Researcher: The target is dethiobiotin synthetase from cyanobacteria. The site spans two proline-rich loops, neighbouring helices and the N-terminus, and the binder is an antibody Fv.

Target sequence: MNYDTARKVLIDQAITNLDNPDALLTRMQQGKPPVPGQITSILLALKVAFEALKEATTLDRELTYALYLLSLRTQQLFAIGRKNGIDWPPLFKEDLLRISAACESIFSGTWQNS

Starting Fv: VH: QVQLQQSGPRLVRPSQTLSLTCAISGDSVSSSSSAWSWIRQSPSRGLEWLGRTYYYQEWFDDYAVSVKSRITVNPDTSRNQFTLQLNSVTPEDTALYYCARSPIEGLRINGYFDYWGQGTLVTVSS VL: QSALTQPASVSGSPGQSITISCTGTSSDVGFLDLVSWYQQHPDKAPKVLLYEATKRASGVSSRFSGSKSGNTASLTISGLQAEDQADYHCSSVQLDLSIVFGGGTKLTVL

Here is the predicted structure of the unmutated complex.
Amino acid sequence: MNYDTARKVLIDQAITNLDNPDALLTRMQQGKPPVPGQITSILLALKVAFEALKEATTLDRELTYALYLLSLRTQQLFAIGRKNGIDWPPLFKEDLLRISAACESIFSGTWQNS
Amino acid sequence: QVQLQQSGPRLVRPSQTLSLTCAISGDSVSSSSSAWSWIRQSPSRGLEWLGRTYYYQEWFDDYAVSVKSRITVNPDTSRNQFTLQLNSVTPEDTALYYCARSPIEGLRINGYFDYWGQGTLVTVSS
Amino acid sequence: QSALTQPASVSGSPGQSITISCTGTSSDVGFLDLVSWYQQHPDKAPKVLLYEATKRASGVSSRFSGSKSGNTASLTISGLQAEDQADYHCSSVQLDLSIVFGGGTKLTVL
Repeated sequence: MNYDTARKVLIDQAITNLDNPDALLTRMQQGKPPVPGQITSILLALKVAFEALKEATTLDRELTYALYLLSLRTQQLFAIGRKNGIDWPPLFKEDLLRISAACESIFSGTWQNS
Repeated sequence: QVQLQQSGPRLVRPSQTLSLTCAISGDSVSSSSSAWSWIRQSPSRGLEWLGRTYYYQEWFDDYAVSVKSRITVNPDTSRNQFTLQLNSVTPEDTALYYCARSPIEGLRINGYFDYWGQGTLVTVSS
Repeated sequence: QSALTQPASVSGSPGQSITISCTGTSSDVGFLDLVSWYQQHPDKAPKVLLYEATKRASGVSSRFSGSKSGNTASLTISGLQAEDQADYHCSSVQLDLSIVFGGGTKLTVL
């Protein structure tokens, strides 16, 4: 799978899109758990993006915003949901931590194992 | 133990619909821990994943691009089985068809098949 | 165009170690983390050996091990036995969650 496809997956899961009402961020804002496989797709896309970008000195703005949402906003929504009584699936926190580590890997250029 | 038992016709004419059934024991077709796939195998193409169905709060399906316009995978919770329907078949659809289970681990689909049916050789010819 | 390339055949003698490769294209580097390996004897359904590149399925001998490097995953069979003679398939998960299989490798035990 190439970089352009991986970039599109990350943006579509993070940024509100009329064509993807089941995007991760959209579902979390509604207090809904991810669809099975969303985490797998995002983690694969993050690895592909890392390999394509690890020696780059710049990131495009739209991808950078998507990475911010995936790494930080998901943690905030998880915490808010838990406080408001949302019963998130088991292991979801661990999956969000894996996503955050992969985003950090893209920013740093060094793969963070998780 | 999970067991998958296949049934269906072995000969189908071109342009007709191929229909196969996979009966499940030891698990539920509606389990949120399992996805249910059809895979076929031929000498010219090897193993080829066709599609799957799975339940997590609602039903989902995924289909291979090569067959997406012709395929349906349907669960049947009352009989604890799932079916393959492949429309408008040609001789290139001749293959050994398998049903298979994939575990769903939490929110991830790992994409490996831990239980397989016995296989059904389907021939498409006039 | 995502394809997993395997050698058509490999051979080894009893007691030796052999390795079967599964190579993606340069654009496929990310999904090697979800490679799985299957053994298939004649007239039998495939049987999973490994998943997530390196994890052994339940009941699979420790003689089977997996690794990955770059865009290549590998299955290694140590202490080769006659019963290991079979076809071996690799597979992986695409970004759209579809599954791709390699072309298969026939292992002959001499």

Modeller: Every structure and every mutation's effect here is inferred from computer predictions rather than measured. HC and LC mark the antibody's heavy and light chains, each numbered sequentially.

Researcher: Round one is HC R108T/I109H, in CDR-H3. HC Arg108 touches target Ile39 and forms a salt bridge with Asp95, near Arg98. HC Ile109 rests on target Pro36 and Gly37, its backbone hydrogen-bonded to Thr40. Is this variant a weaker binder?

Modeller: Yes, it is predicted to be much weaker, and no reliable pose emerges. Losing the salt bridge or the nonpolar contact could be responsible, but the pairing hides which matters more. The starting design remains our template, the best so far.

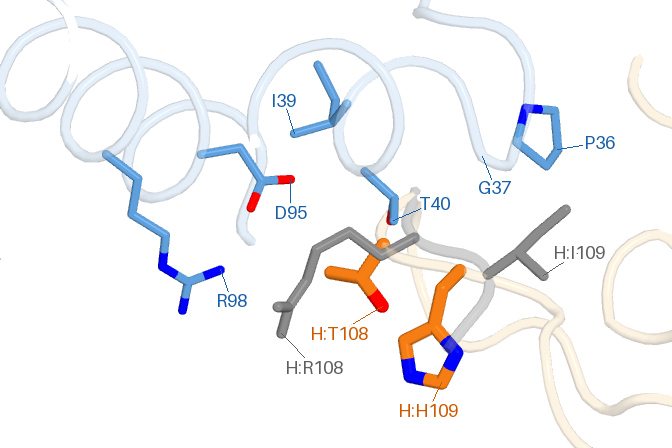
HC R108T/I109H near target Pro36, Thr40 and Asp95, with old side chains gray, new ones orange and target residues blue. These views use one predicted model apiece and draw its polar contacts as dashes; the text goes by what most predictions agree on, which may be fewer bonds.

Researcher: LC Val93, in CDR-L3, sits against Leu44 on a target helix. Describe the change in predicted affinity from LC V93F.

Modeller: Predicted affinity falls, so valine stays. The ring's placement is uncertain, but it may be too bulky for this spot.

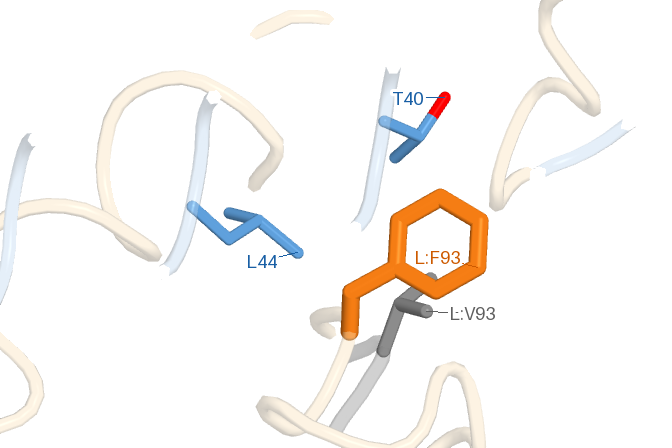
LC V93F beside target Thr40 and Leu44.

Researcher: In the same loop, LC Leu97 covers target Gly37, Thr40 and Ser41. Does LC L97Q compromise binding?

Modeller: Yes, severely, according to the prediction. There is no dependable pose to inspect, though a polar amide plausibly costs more to bury than leucine does.

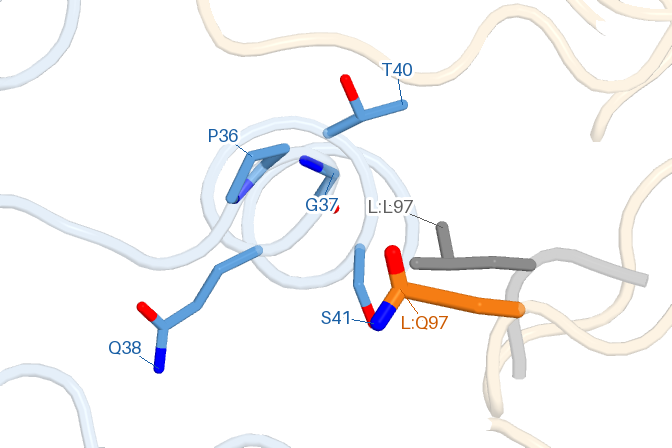
LC L97Q with target Gly37, Thr40 and Ser41.

Researcher: HC Tyr56, in CDR-H2, lies against target Pro33 and Pro36. Is HC Y56R a gain or a loss?

Modeller: Seemingly a large loss in predicted binding, with the geometry left unresolved. Aromatic faces pair well with proline rings, and a flexible, charged arginine is probably a poor substitute.

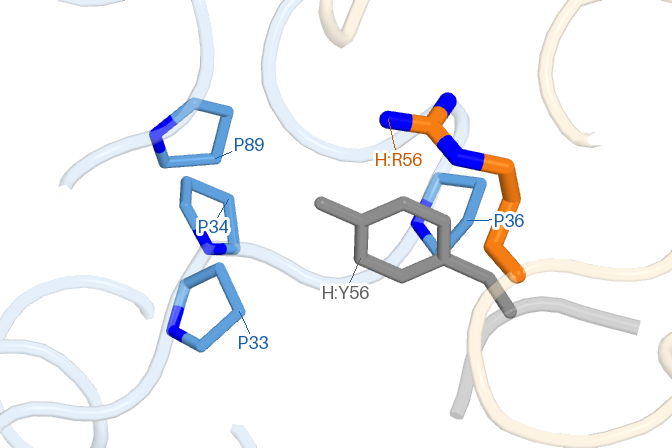
HC Y56R near target Pro33, Pro34 and Pro36.

Researcher: LC Phe31, in CDR-L1, only grazes target Met1 and Leu44. Does LC F31G lose or gain affinity?

Modeller: It gains predicted affinity and becomes the template. Glycine makes no consistent contact, while HC Arg108 shifts its packing from target Ile39 to Arg98. These contacts don't explain the gain; perhaps the large ring hinders how the antibody settles.

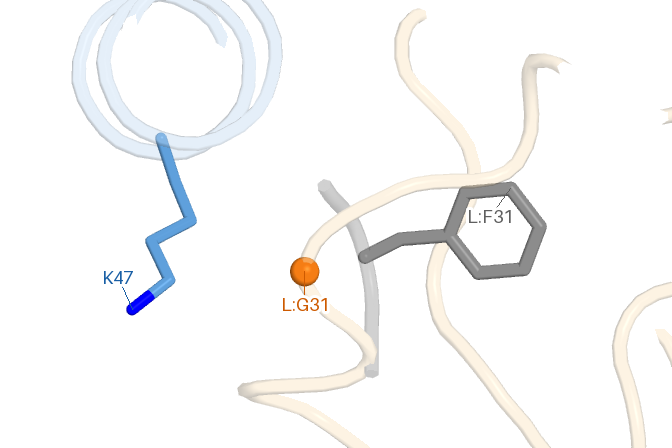
LC F31G near target Lys47, with the old binder overlaid on the new pose.

Researcher: In this template, HC Tyr54 of CDR-H2 touches target Pro36 and hydrogen-bonds to its backbone. Does HC Y54I make a weaker binder?

Modeller: Not weaker; predicted to be far stronger, in fact, so it is carried forward. Isoleucine keeps the Pro36 contact without the hydrogen bond. HC Tyr56 trades target Pro36 for Pro33, HC Leu107 trades target Phe92 for Pro36, and HC Arg108 regains target Ile39. A more compact nonpolar side chain may let the surrounding loops fit better, outweighing the lost bond.

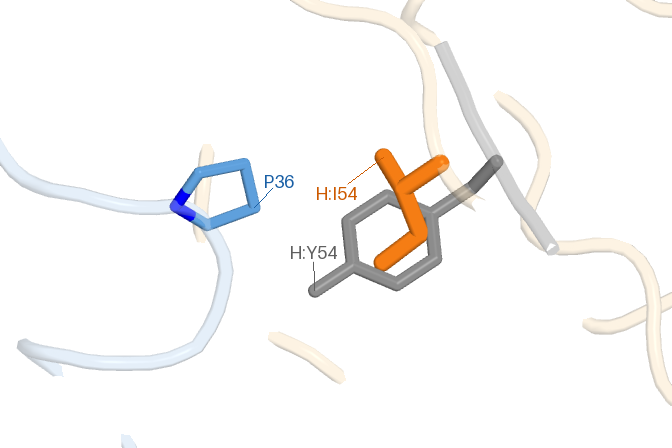
HC Y54I beside target Pro36.

Researcher: HC Phe60, in CDR-H2, contacts target Val35 and Pro36, while HC Gly106, in CDR-H3, just brushes target Pro90 and Leu91. How does predicted affinity change with HC F60W/G106H?

Modeller: Predicted affinity rises, and both mutations join the template. Tryptophan keeps the same partners, and histidine packs against target Leu91. HC Tyr56 recovers target Pro36 and leaves Pro89. Either new side chain could help by covering more nonpolar surface, but this round doesn't separate them.

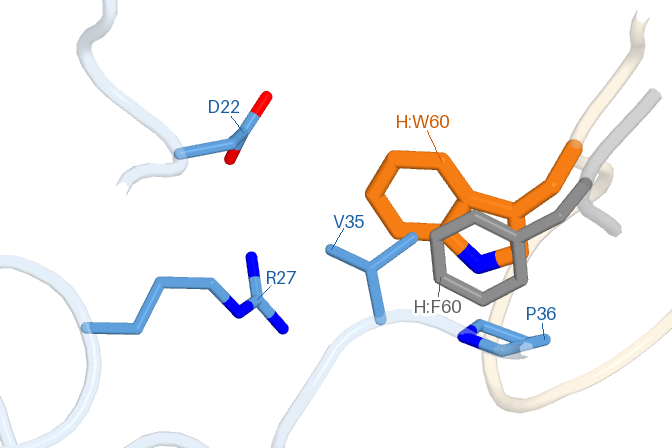
HC F60W with target Asp22, Arg27, Val35 and Pro36.

Researcher: LC Leu97 still lies over target Gly37, Thr40 and Ser41. Does LC L97S compromise binding relative to the template?

Modeller: Yes, modelled binding suffers, even though serine hydrogen-bonds to target Ser41 and the Gly37 backbone. Together with the glutamine result, this suggests that leucine's nonpolar bulk matters. Polar groups already bond to water, so new hydrogen bonds at an interface may earn little.

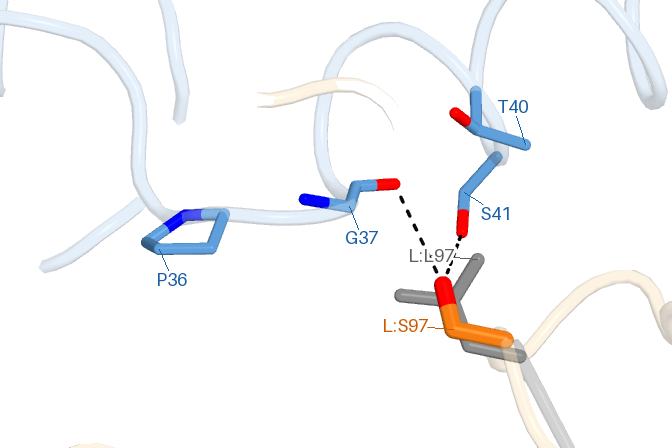
LC L97S near target Gly37, Thr40 and Ser41.

Researcher: HC Tyr56 now touches target Pro33 and Pro36 again. Is HC Y56W a gain or a loss, in your view?

Modeller: A predicted loss. Tryptophan retains Pro36 but gives up Pro33. Being aromatic is apparently not enough, and tyrosine's shape may span the prolines better than either replacement.

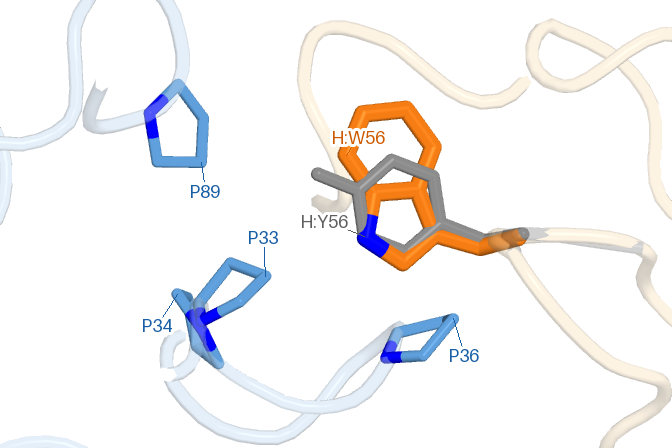
HC Y56W among target Pro33, Pro34, Pro36 and Pro89.

Researcher: LC Gly31 makes only glancing contact with target Leu44, Lys47 and Val48. Does LC G31V lose or gain affinity?

Modeller: Neither, as predicted affinity is about the same, so glycine stays. Valine rests on target Val48 without evident benefit. The position seems to accept a modest side chain more readily than phenylalanine.

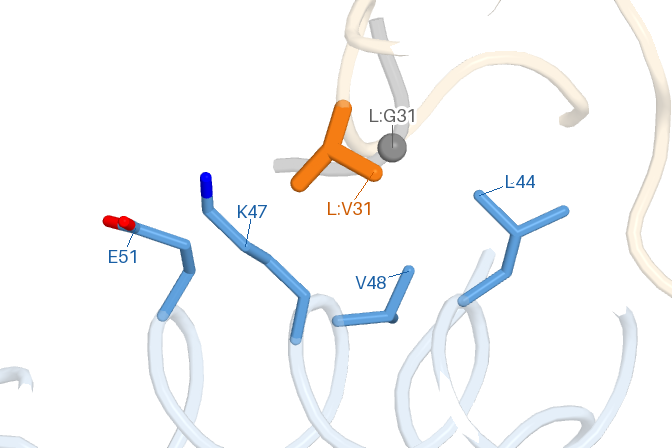
LC G31V beside target Leu44, Lys47 and Val48.

Researcher: HC Leu107, in CDR-H3, nestles against target Pro34, Pro36 and Pro89, with a backbone-to-backbone hydrogen bond to Gly37. LC Leu97 meets target Gly37, Thr40 and Ser41. Does HC L107T/LC L97G weaken the binder?

Modeller: Yes, it is expected to be far weaker. Threonine keeps target Pro34 and the backbone bond but loses the other prolines, and glycine scarcely reaches target Ser41. HC Tyr56 picks up target Pro89. Reduced nonpolar packing is the likely cause, though each mutation's share is unknown.

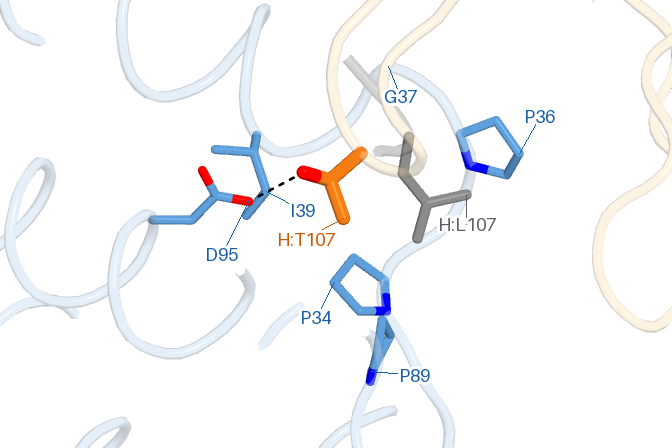
HC L107T with target Pro34, Pro36, Gly37 and Pro89.

Researcher: The template keeps HC Leu107 against those prolines. Describe the effect of HC L107D alone.

Modeller: Predicted affinity falls sharply. Aspartate preserves the backbone bond and still touches target Pro34 and Pro89, but it loses Pro36 and sits near Asp95. Charge repulsion and the cost of burying a carboxylate among prolines probably both contribute.

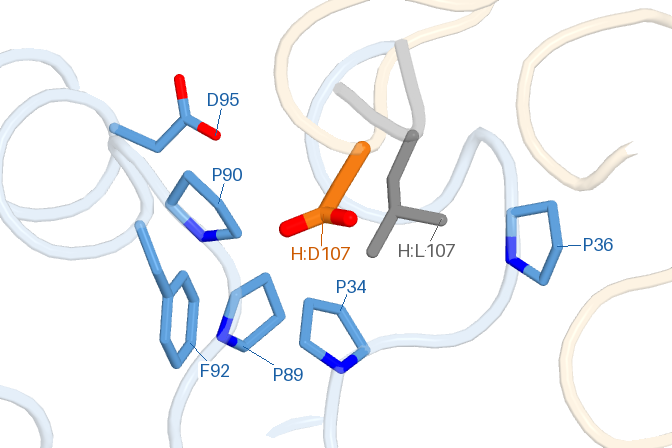
HC L107D near target Pro34, Pro36, Pro89 and Asp95.

Researcher: LC Asp96, in CDR-L3, has no lasting contact with the target. Does LC D96E compromise binding?

Modeller: No, its predicted binding roughly matches the template's, and aspartate stays. Glutamate reaches target Thr5, LC Ser26 meets target Glu51, and the backbones of LC Gly30 and Gly31 hydrogen-bond to target Lys47. Meanwhile, LC Leu34 leaves target Leu44, and LC Leu95 loses its backbone bond to target Ser41. These changes may cancel out.

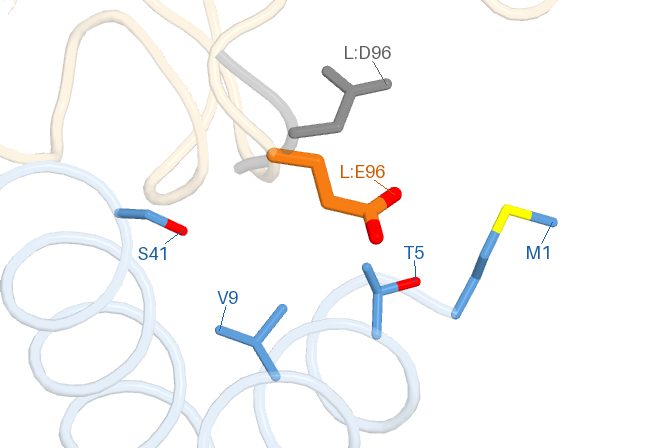
LC D96E with target Met1, Thr5, Val9 and Ser41.

Researcher: HC L107H/R108F replaces both the leucine among the target's prolines and the arginine paired with target Asp95. Is that a gain or a loss?

Modeller: A large loss in computed binding. Histidine keeps target Pro34 and the Gly37 bond, touches Ile39 and hydrogen-bonds to Asp95, but gives up Pro36 and Pro89. Phenylalanine lies on target Thr40, and the salt bridge is gone. The new contacts apparently cannot replace the old, though neither mutation can be blamed alone.

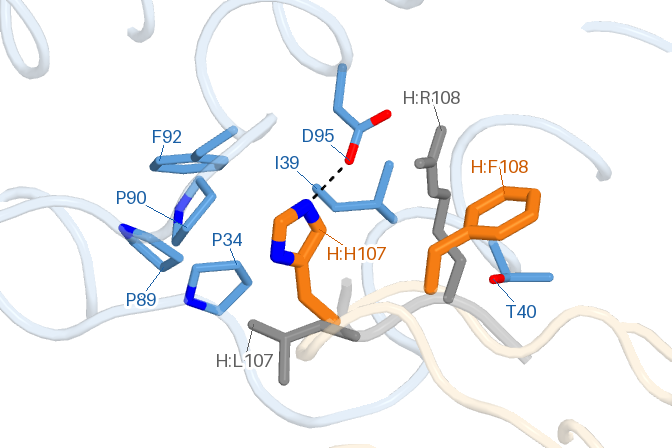
HC L107H/R108F near target Pro34, Ile39, Thr40 and Asp95.

Researcher: HC His106 leans on target Leu91. Does HC H106Q lose or gain affinity relative to the template?

Modeller: Neither gain nor loss is predicted, so histidine remains. Glutamine also reaches Leu91, which suggests that this contact needs no ring.

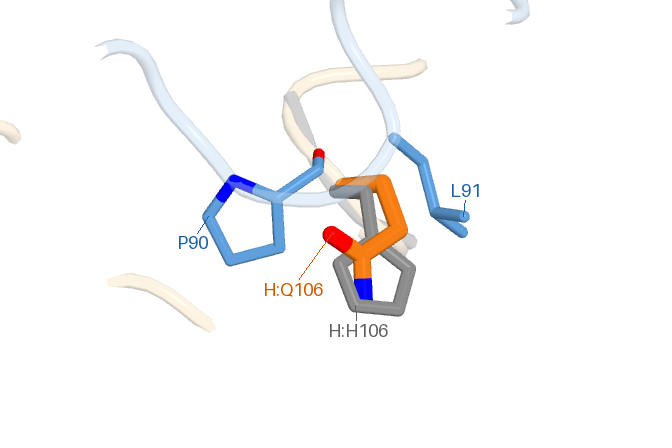
HC H106Q beside target Pro90 and Leu91.

Researcher: Which design ranks best overall?

Modeller: The one carrying HC Y54I/F60W/G106H and LC F31G. It is predicted to bind far better than the starting design, with a confidently modelled interface.

Its sequence: VH: QVQLQQSGPRLVRPSQTLSLTCAISGDSVSSSSSAWSWIRQSPSRGLEWLGRTIYYQEWWDDYAVSVKSRITVNPDTSRNQFTLQLNSVTPEDTALYYCARSPIEHLRINGYFDYWGQGTLVTVSS VL: QSALTQPASVSGSPGQSITISCTGTSSDVGGLDLVSWYQQHPDKAPKVLLYEATKRASGVSSRFSGSKSGNTASLTISGLQAEDQADYHCSSVQLDLSIVFGGGTKLTVL

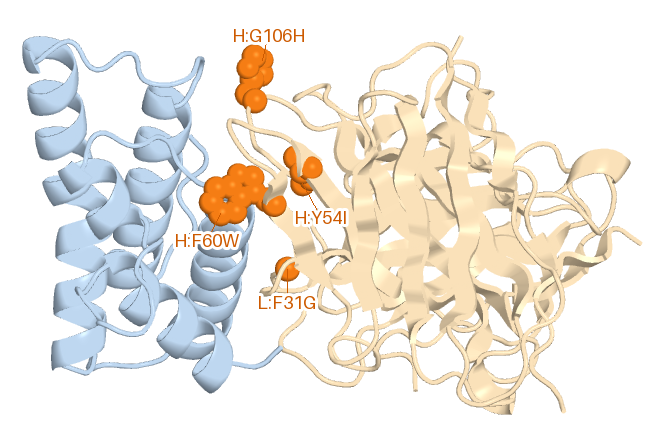
The whole final complex, with the target pale blue, the binder pale orange and side chains that differ from the start as orange spheres.

Researcher: What does this target want from a binder?

Modeller: The predictions favor well-fitted nonpolar side chains around the target's Pro33 to Gly37 loop: compact isoleucine at HC 54, tyrosine at HC 56 and leucine at HC 107, whose backbone bonds to Gly37. Tryptophan at HC 60 and histidine at HC 106 are favored as a pair, with glutamine serving about equally at 106. HC Arg108, paired with target Asp95, and HC Ile109 look worth keeping, though that evidence comes only from double mutations.

Along the target helix bearing Thr40, Ser41 and Leu44, the predictions favor leucine at LC 97 and a small residue such as valine at LC 93. LC Leu34 and Leu95 also pack there, but are untested. Glycine or valine suits LC 31, and either acidic residue suits LC 96.

They disfavor phenylalanine at LC 31 or 93, arginine or tryptophan at HC 56, and a negative charge at HC 107. They also argue against swapping LC Leu97 for a polar residue, even one that adds hydrogen bonds.